Engineer: The target is a bacterial polysaccharide deacetylase: MYHYIRNNPDPNDTLGDDLSVSHDNFKDQLTYLKSHGFTTVSLDDLVLALTGSRDLPQKPIILTFDDGYDDMYTTAYPLLRDNGMVATSYVVTGFIAKAGYMDERAITELDKSGVVTIGSHTQYHVDLSKQTSKRAATEIIESKKKLEQLLGHTVNHFCYPSGKYTDEVVTAVNGAGYLTATTVDPGNTHTYNDRLTLTRVRIHGNTTIEKFGQLVN

The starting minibinder is: FYEFSEEQEKAIRKFAKRKRKEYGGRPVDFDILEELAKEFIKEMGLSSSSMFWIELRSEIYNYYNE

Predicted starting complex, target first:
């Protein structure tokens, strides 16, 4: 789980520093994965494996990026492409083309490249556990529709803003036709039954390459 | 992500409800949410250098439309 791929622009912003993995650190992390026999896979590959249609490669890993920041396009994407790797980007649809966020052209280019799978992160990054059923359903459904209109195909992958969800929210995500949904809950074990509450491993801005190796093994 | 305290949540809710009344319930978009977040920080005497802008905008949106 990544957020920004940038050098922290404000050294006094300790939260921004924690959310920001530098270009060079991200490059070193990709080099680590490649040299240690990891294979990046998509969430579509995971779904196929969970339904018994395909095997995953040895040492599979899914790279995910939250919030739809423009450095996904300007910084992470070139590094992934140059290493022959794939990832997933969760987009907040109400933030498209706003300052610091990807525009429609960048999102479309990532999708068409086959390098980045586009998922939904709601319209306005809302805490779905605090919404009425109707407002939660609107955020889930309308963000899916927006991305599908943009991309010209189904959008099958969701991420709960701030990792906040209820059983009713999970039911609404399923009812909208999403195949997977990711949380912030720590873990790396996945089943078909847990496909809508997938756990993740968080990467911090100060994560050393030694710690990164511990987190991914 | 960032978790607001109960006291912070109450302050954000009170602010958002007041702004809904001032705006006559008009829909808010990203640009309005950004301005509302800036106004909230100023009213609370907070520093913008350590703020959780995406999550603050989200909470303002949540309570505005509640």
């Amino acid at each position: 789980m990544y957020h920004y791929i940038r050098n922290n622009p404000d050294p006094n912003d300790t939260l921004g520093d924690d959310l920001s993995v530098s270009h060079d650190n991200f490059k070193d992390q990709l080099t680590y994965l490649k040299s240690h026999g990891f294979t990046t896979v998509s969430l579509d590959d995971l779904v196929l494996a969970l339904t018994g249609s395909r095997d995953l490669p040895q040492k599979p890993i899914i790279l995910t990026f939250d919030d739809g920041y423009d450095d996904m396009y300007t910084t992470a994407y070139p590094l992934l492409r140059d290493n022959g790797m794939v990832a997933t980007s969760y987009v907040v649809t109400g933030f498209i083309a706003k300052a610091g966020y990807m525009d429609e052209r960048a999102i479309t280019e990532l999708d068409k490249s086959g390098v980045v799978t586009i998922g939904s992160h709601t319209q306005y990054h809302v805490d779905l556990s605090k919404q009425t059923s109707k407002r939660a359903a609107t955020e889930i459904i309308e963000s899916k529709k927006k991305l599908e209109q943009l991309l010209g195909h189904t959008v099958n992958h969701f991420c709960y803003p701030s990792g906040k969800y209820t059983d009713e929210v999970v039911t609404a995500v399923n009812g909208a036709g999403y195949l997977t949904a990711t949380t912030v809950d720590p873990g790396n074990t996945h089943t078909y039954n847990d496909r809508l509450t997938l756990t993740r491993v968080r990467i911090h801005g100060n994560t050393t390459i030694e710690k990164f190796g511990q987190l991914v093994n | 992500f960032y978790e607001f305290s109960e006291e912070q949540e109450k302050a954000i809710r009170k602010f958002a409800k007041r702004k809904r009344k001032e705006y006559g319930g008009r829909p808010v978009d990203f640009d309005i949410l950004e301005e509302l977040a800036k106004e909230f920080i100023k009213e609370m005497g907070l520093s913008s250098s350590s703020m959780f802008w995406i999550e603050l905008r989200s909470e303002i949106y949540n309570y505005y439309n509640e």

Analyst: All structures and outcomes here are model predictions, untested by experiment.

Engineer: Is the binder's Phe30Val, in helix 2, predicted to be better, worse or a tie?

Analyst: Worse, so the start remains the incumbent. Valine is smaller than the ring it replaces, but neither design docks reliably, so contacts cannot explain the drop.

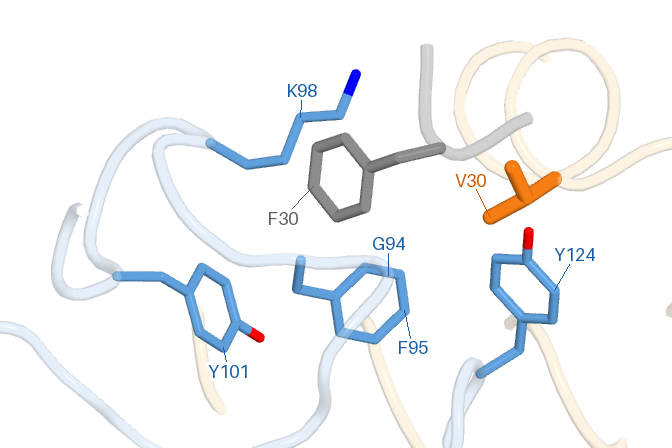
Phe30Val near the target's Phe95 and Lys98, with the old side chain gray, the new one orange and target residues blue. Each close-up shows one of several predicted models, with close polar atoms joined by dashes; some don't hold up in repeat predictions, and the text doesn't count them.

Engineer: Which way, if any, do the loop replacements Ser49His, Ser50Arg and Met51Phe move predicted binding?

Analyst: It stays about level, and the incumbent stands. Despite the bulkier loop, there is still no dependable binding mode to interpret.

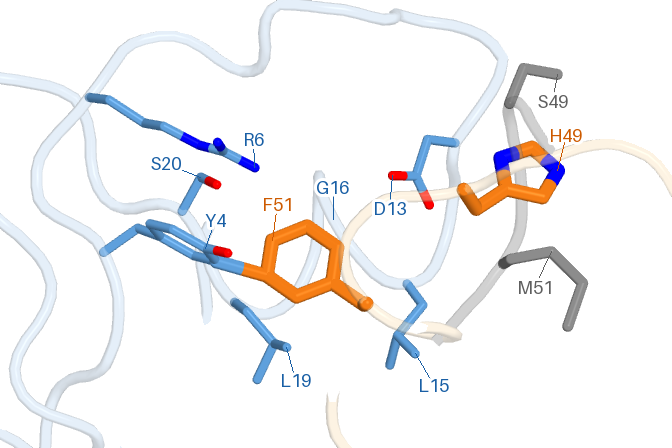
Met51Phe and Ser49His near the target's Asp13, Leu15 and Leu19, with the old binder laid onto the new pose.

Engineer: Should Ala16Val, in helix 1, bind worse than the incumbent?

Analyst: No, it is predicted to bind better and becomes the incumbent. A credible pose appears, though Val16 makes no consistent contact with the target. The extra bulk may help indirectly, through the binder's own packing.

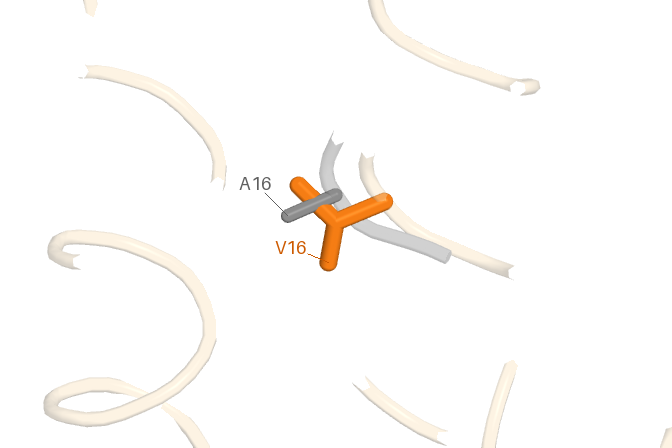
Ala16Val, with no target residue close enough to draw.

Engineer: Is the variant with Phe30Tyr, Met51Phe and Asn65Tyr worse at binding?

Analyst: No, it is predicted to be better, and all three carry forward. Tyr30 rests against the target's Phe95 and Lys98, as Phe30 does. Phe51 gives up methionine's contact with the target's Leu19. In helix 3, Tyr65 stays against the target's Arg135 but loses asparagine's backbone hydrogen bond to it. An aromatic face can suit arginine, though no single replacement can take the credit.

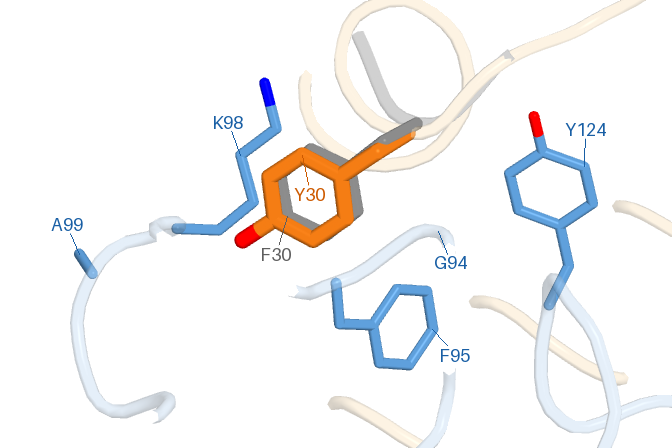
Phe30Tyr beside the target's Phe95 and Lys98.

Engineer: Would Tyr30Asp be worth keeping?

Analyst: No, predicted binding falls sharply. The ring against the target's Phe95 and Lys98 is gone, and so is a reliable pose. A short carboxylate probably cannot replace that broad surface, even with a lysine nearby.

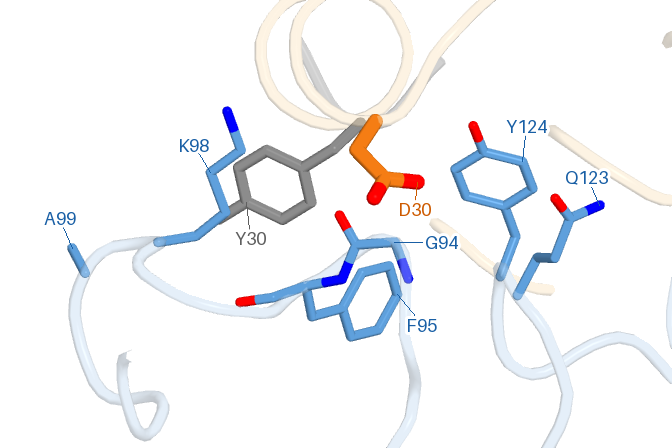
Tyr30Asp near the target's Phe95 and Lys98, with the variant laid onto the earlier pose.

Engineer: How would you tag Asp29Thr, Leu33Ser and Asn62Pro together: better, worse or tie?

Analyst: Far worse in the prediction, with no settled pose. In the incumbent, Asp29 grazes the target's Tyr124, Leu33 in helix 2 packs against that ring, and Asn62 meets the target's Lys130. Serine removes hydrophobic surface and proline may disrupt helix 3, but their effects cannot be separated.

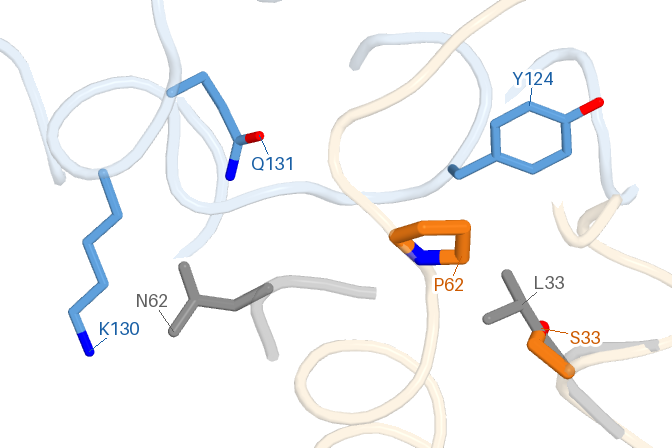
Asn62Pro and Leu33Ser near the target's Tyr124, Lys130 and Gln131, with the variant laid onto the earlier pose.

Engineer: In what direction do Phe1Gly, Ser49His and Tyr65Phe take predicted binding?

Analyst: Downward, so none is kept. Phe1 brushes the target's His3, Ser162 and Arg202, while glycine retains only the Arg202 contact. His49 hydrogen-bonds to the target's Asp10 and lies against Asn12, where serine only skims Asp10 and Asp13. Phe65 still meets the target's Arg135. Losing the terminal ring may outweigh the new bond, but this step cannot isolate the cause.

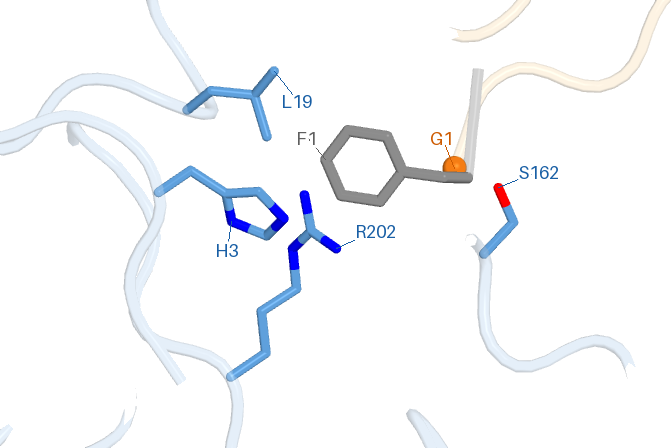
Phe1Gly near the target's His3, Ser162 and Arg202.

Engineer: Should Asn62Leu bind worse than the incumbent?

Analyst: Yes, far worse by prediction. Leucine still touches the target's Lys130, but the binder's Phe52 loses the target's Leu19, and the binder's Tyr61 loses the target's Gln131. Perhaps a greasy side chain suits this polar spot poorly and shifts the binder.

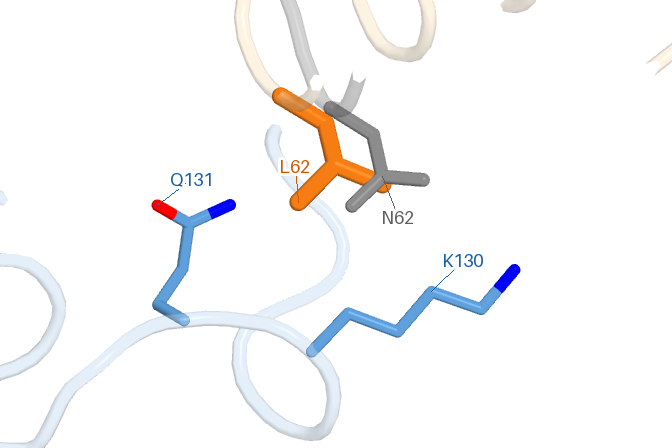
Asn62Leu beside the target's Lys130 and Gln131.

Engineer: Is Arg57Trp, in helix 3, worse at binding?

Analyst: Yes, it is predicted to be much worse. Arginine hydrogen-bonds to the target's Tyr101, whereas the tryptophan variant has no reliable placement. The rigid double ring may be too bulky here.

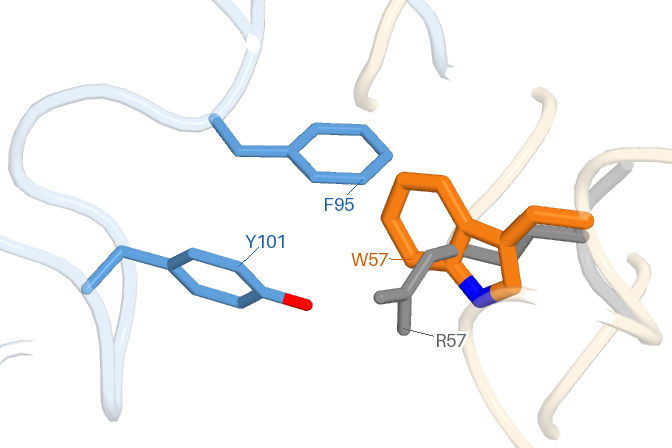
Arg57Trp near the target's Phe95 and Tyr101.

Engineer: Are Phe52Gly, Glu55Asp and Tyr64Thr worth adopting?

Analyst: No, expected binding drops steeply, and the pose becomes uncertain. Glycine removes the loop ring that covers the target's Leu15 and Leu19. Aspartate may be too short for Glu55's hydrogen bond to the target's Ser162. Tyr64 has no lasting target contact, but could support the fold. Any of them might contribute.

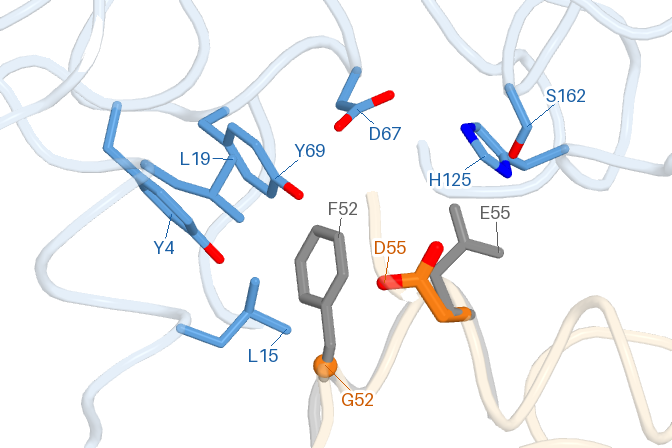
Phe52Gly and Glu55Asp near the target's Leu15, Leu19 and Ser162.

Engineer: Better, worse or tie for Phe1Asp, Glu55Pro and Ser58Asn?

Analyst: Predicted far worse, without a convincing pose. The light contacts of Phe1 are at stake, along with hydrogen bonds from Glu55 to the target's Ser162 and from Ser58 to the backbone of the target's His125. Proline could also distort helix 3, so the blame is unclear.

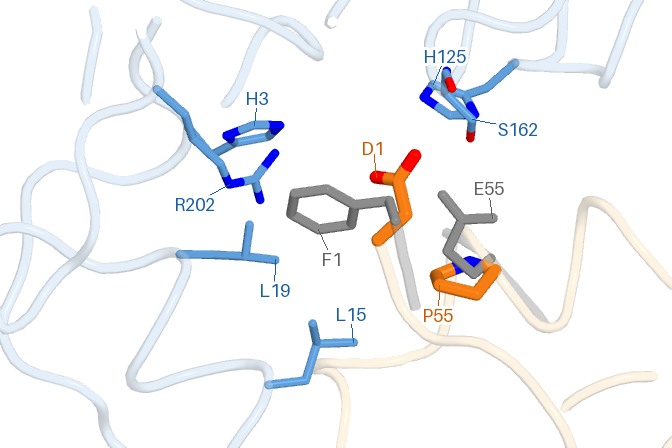
Phe1Asp and Glu55Pro near the target's His3, His125 and Ser162.

Engineer: Which way does Tyr30Arg move predicted binding?

Analyst: Steeply downward, with no dependable docking. Arginine removes the ring from the target's Phe95 and would put positive charge near its Lys98. Since aspartate also fares badly, the missing ring seems the likelier common cause.

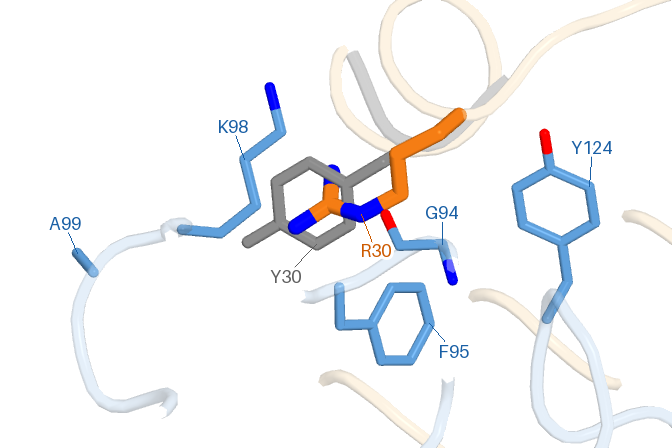
Tyr30Arg near the target's Phe95 and Lys98.

Engineer: Should Leu33Ala bind worse than the incumbent?

Analyst: Yes, the model puts it far lower and finds no firm pose. Alanine suits a helix but is probably too short to reach the target's Tyr124 as leucine does.

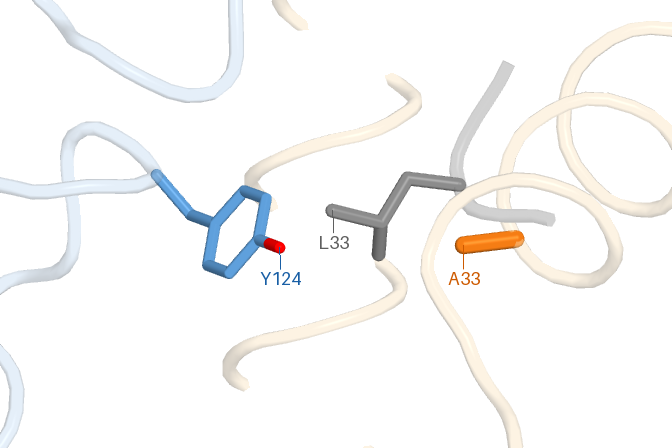
Leu33Ala beside the target's Tyr124.

Engineer: Is the variant with Tyr2Thr, Leu33Gly and Glu59Pro worse?

Analyst: Yes, predicted binding is much weaker and placement unreliable. In the incumbent, Tyr2 lies against the target's Leu15, Leu33 meets its Tyr124, and Glu59 brushes its Lys130. Given the alanine result, trimming Leu33 could suffice, although glycine and proline also tend to destabilize helices.

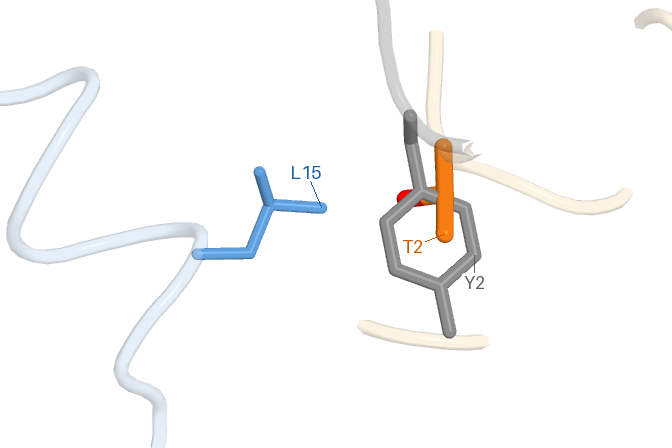
Tyr2Thr near the target's Leu15, with the variant laid onto the earlier pose.

Engineer: Would Leu33Tyr be worth keeping?

Analyst: No, modelled binding declines sharply. Leucine's contact with the target's Tyr124 gives way to an uncertain pose. With both smaller and larger residues faring badly, this site appears to need leucine's particular size and shape.

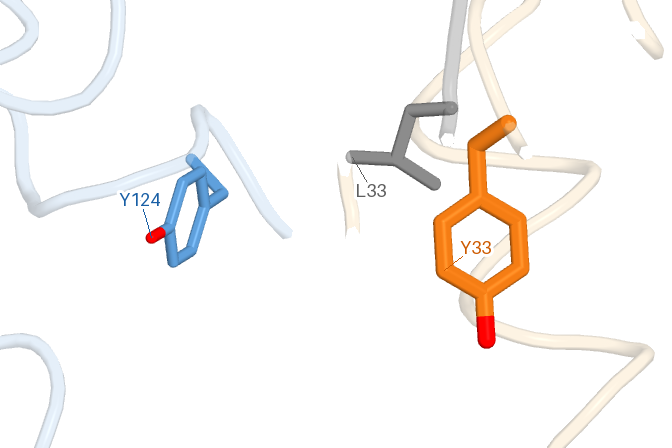
Leu33Tyr beside the target's Tyr124.

Engineer: And your tag for Arg57Tyr: better, worse or tie?

Analyst: Far better in the prediction, and it becomes the incumbent. Arginine's hydrogen bond to the target's Tyr101 is exchanged for ring packing against its Phe95. The binder's Leu33 now also reaches Phe95, its Ile54 meets Tyr101, and its Ser58 gains a hydrogen bond to the target's His125. The binder's Asp31 loses a salt bridge with the target's Lys98. A single ring seems to fit where tryptophan does not, letting the neighbors settle closer.

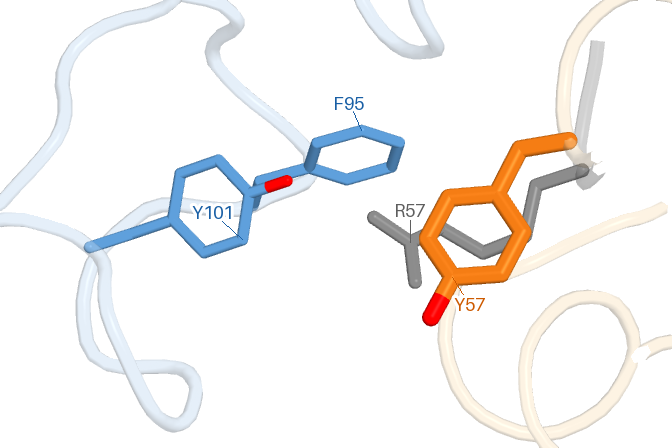
Arg57Tyr beside the target's Phe95 and Tyr101.

Engineer: Which design is best overall?

Analyst: The one carrying Ala16Val, Phe30Tyr, Met51Phe, Arg57Tyr and Asn65Tyr. It has a confidently modelled interface and is predicted to bind far better than the start: FYEFSEEQEKAIRKFVKRKRKEYGGRPVDYDILEELAKEFIKEMGLSSSSFFWIELYSEIYNYYYE

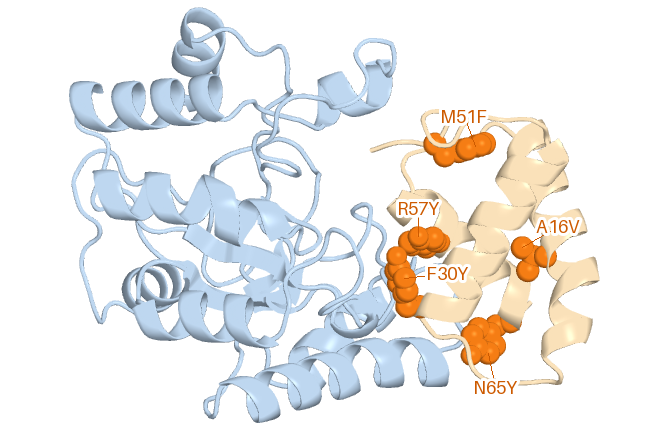
The final complex, with the target pale blue, the binder pale orange and side chains that differ from the start as orange spheres.

Engineer: What does this target want from a binder?

Analyst: The predictions favor hydrophobic packing around the target's Phe95, Tyr101 and Tyr124. On the binder, that means an aromatic ring at 30, leucine at 33 and tyrosine at 57, with Ile54 alongside. They also favor polar asparagine over leucine at 62, beside the target's Lys130, and valine over alanine at 16, away from the interface.

Other contacts have less support, since no step isolates them. The binder's Tyr2 and Phe52 cover the target's Leu15, with Phe52 also reaching Leu19, while Phe1 meets its Ser162 and Val184. The binder's Tyr61 and Tyr65 lie against the target's Arg135, and Tyr61 hydrogen-bonds to its Glu139. The binder's Ser49, Glu55 and Ser58 hydrogen-bond to the target's Asp10, Ser162 and His125, respectively, and its Glu3 and Glu59 pair with the target's Lys164 and Lys130.

The predictions argue against charge at 30, shrinking or enlarging Leu33, and tryptophan at 57. Proline in helix 3 and glycine in place of contacting rings also look risky, though both appear only in combinations.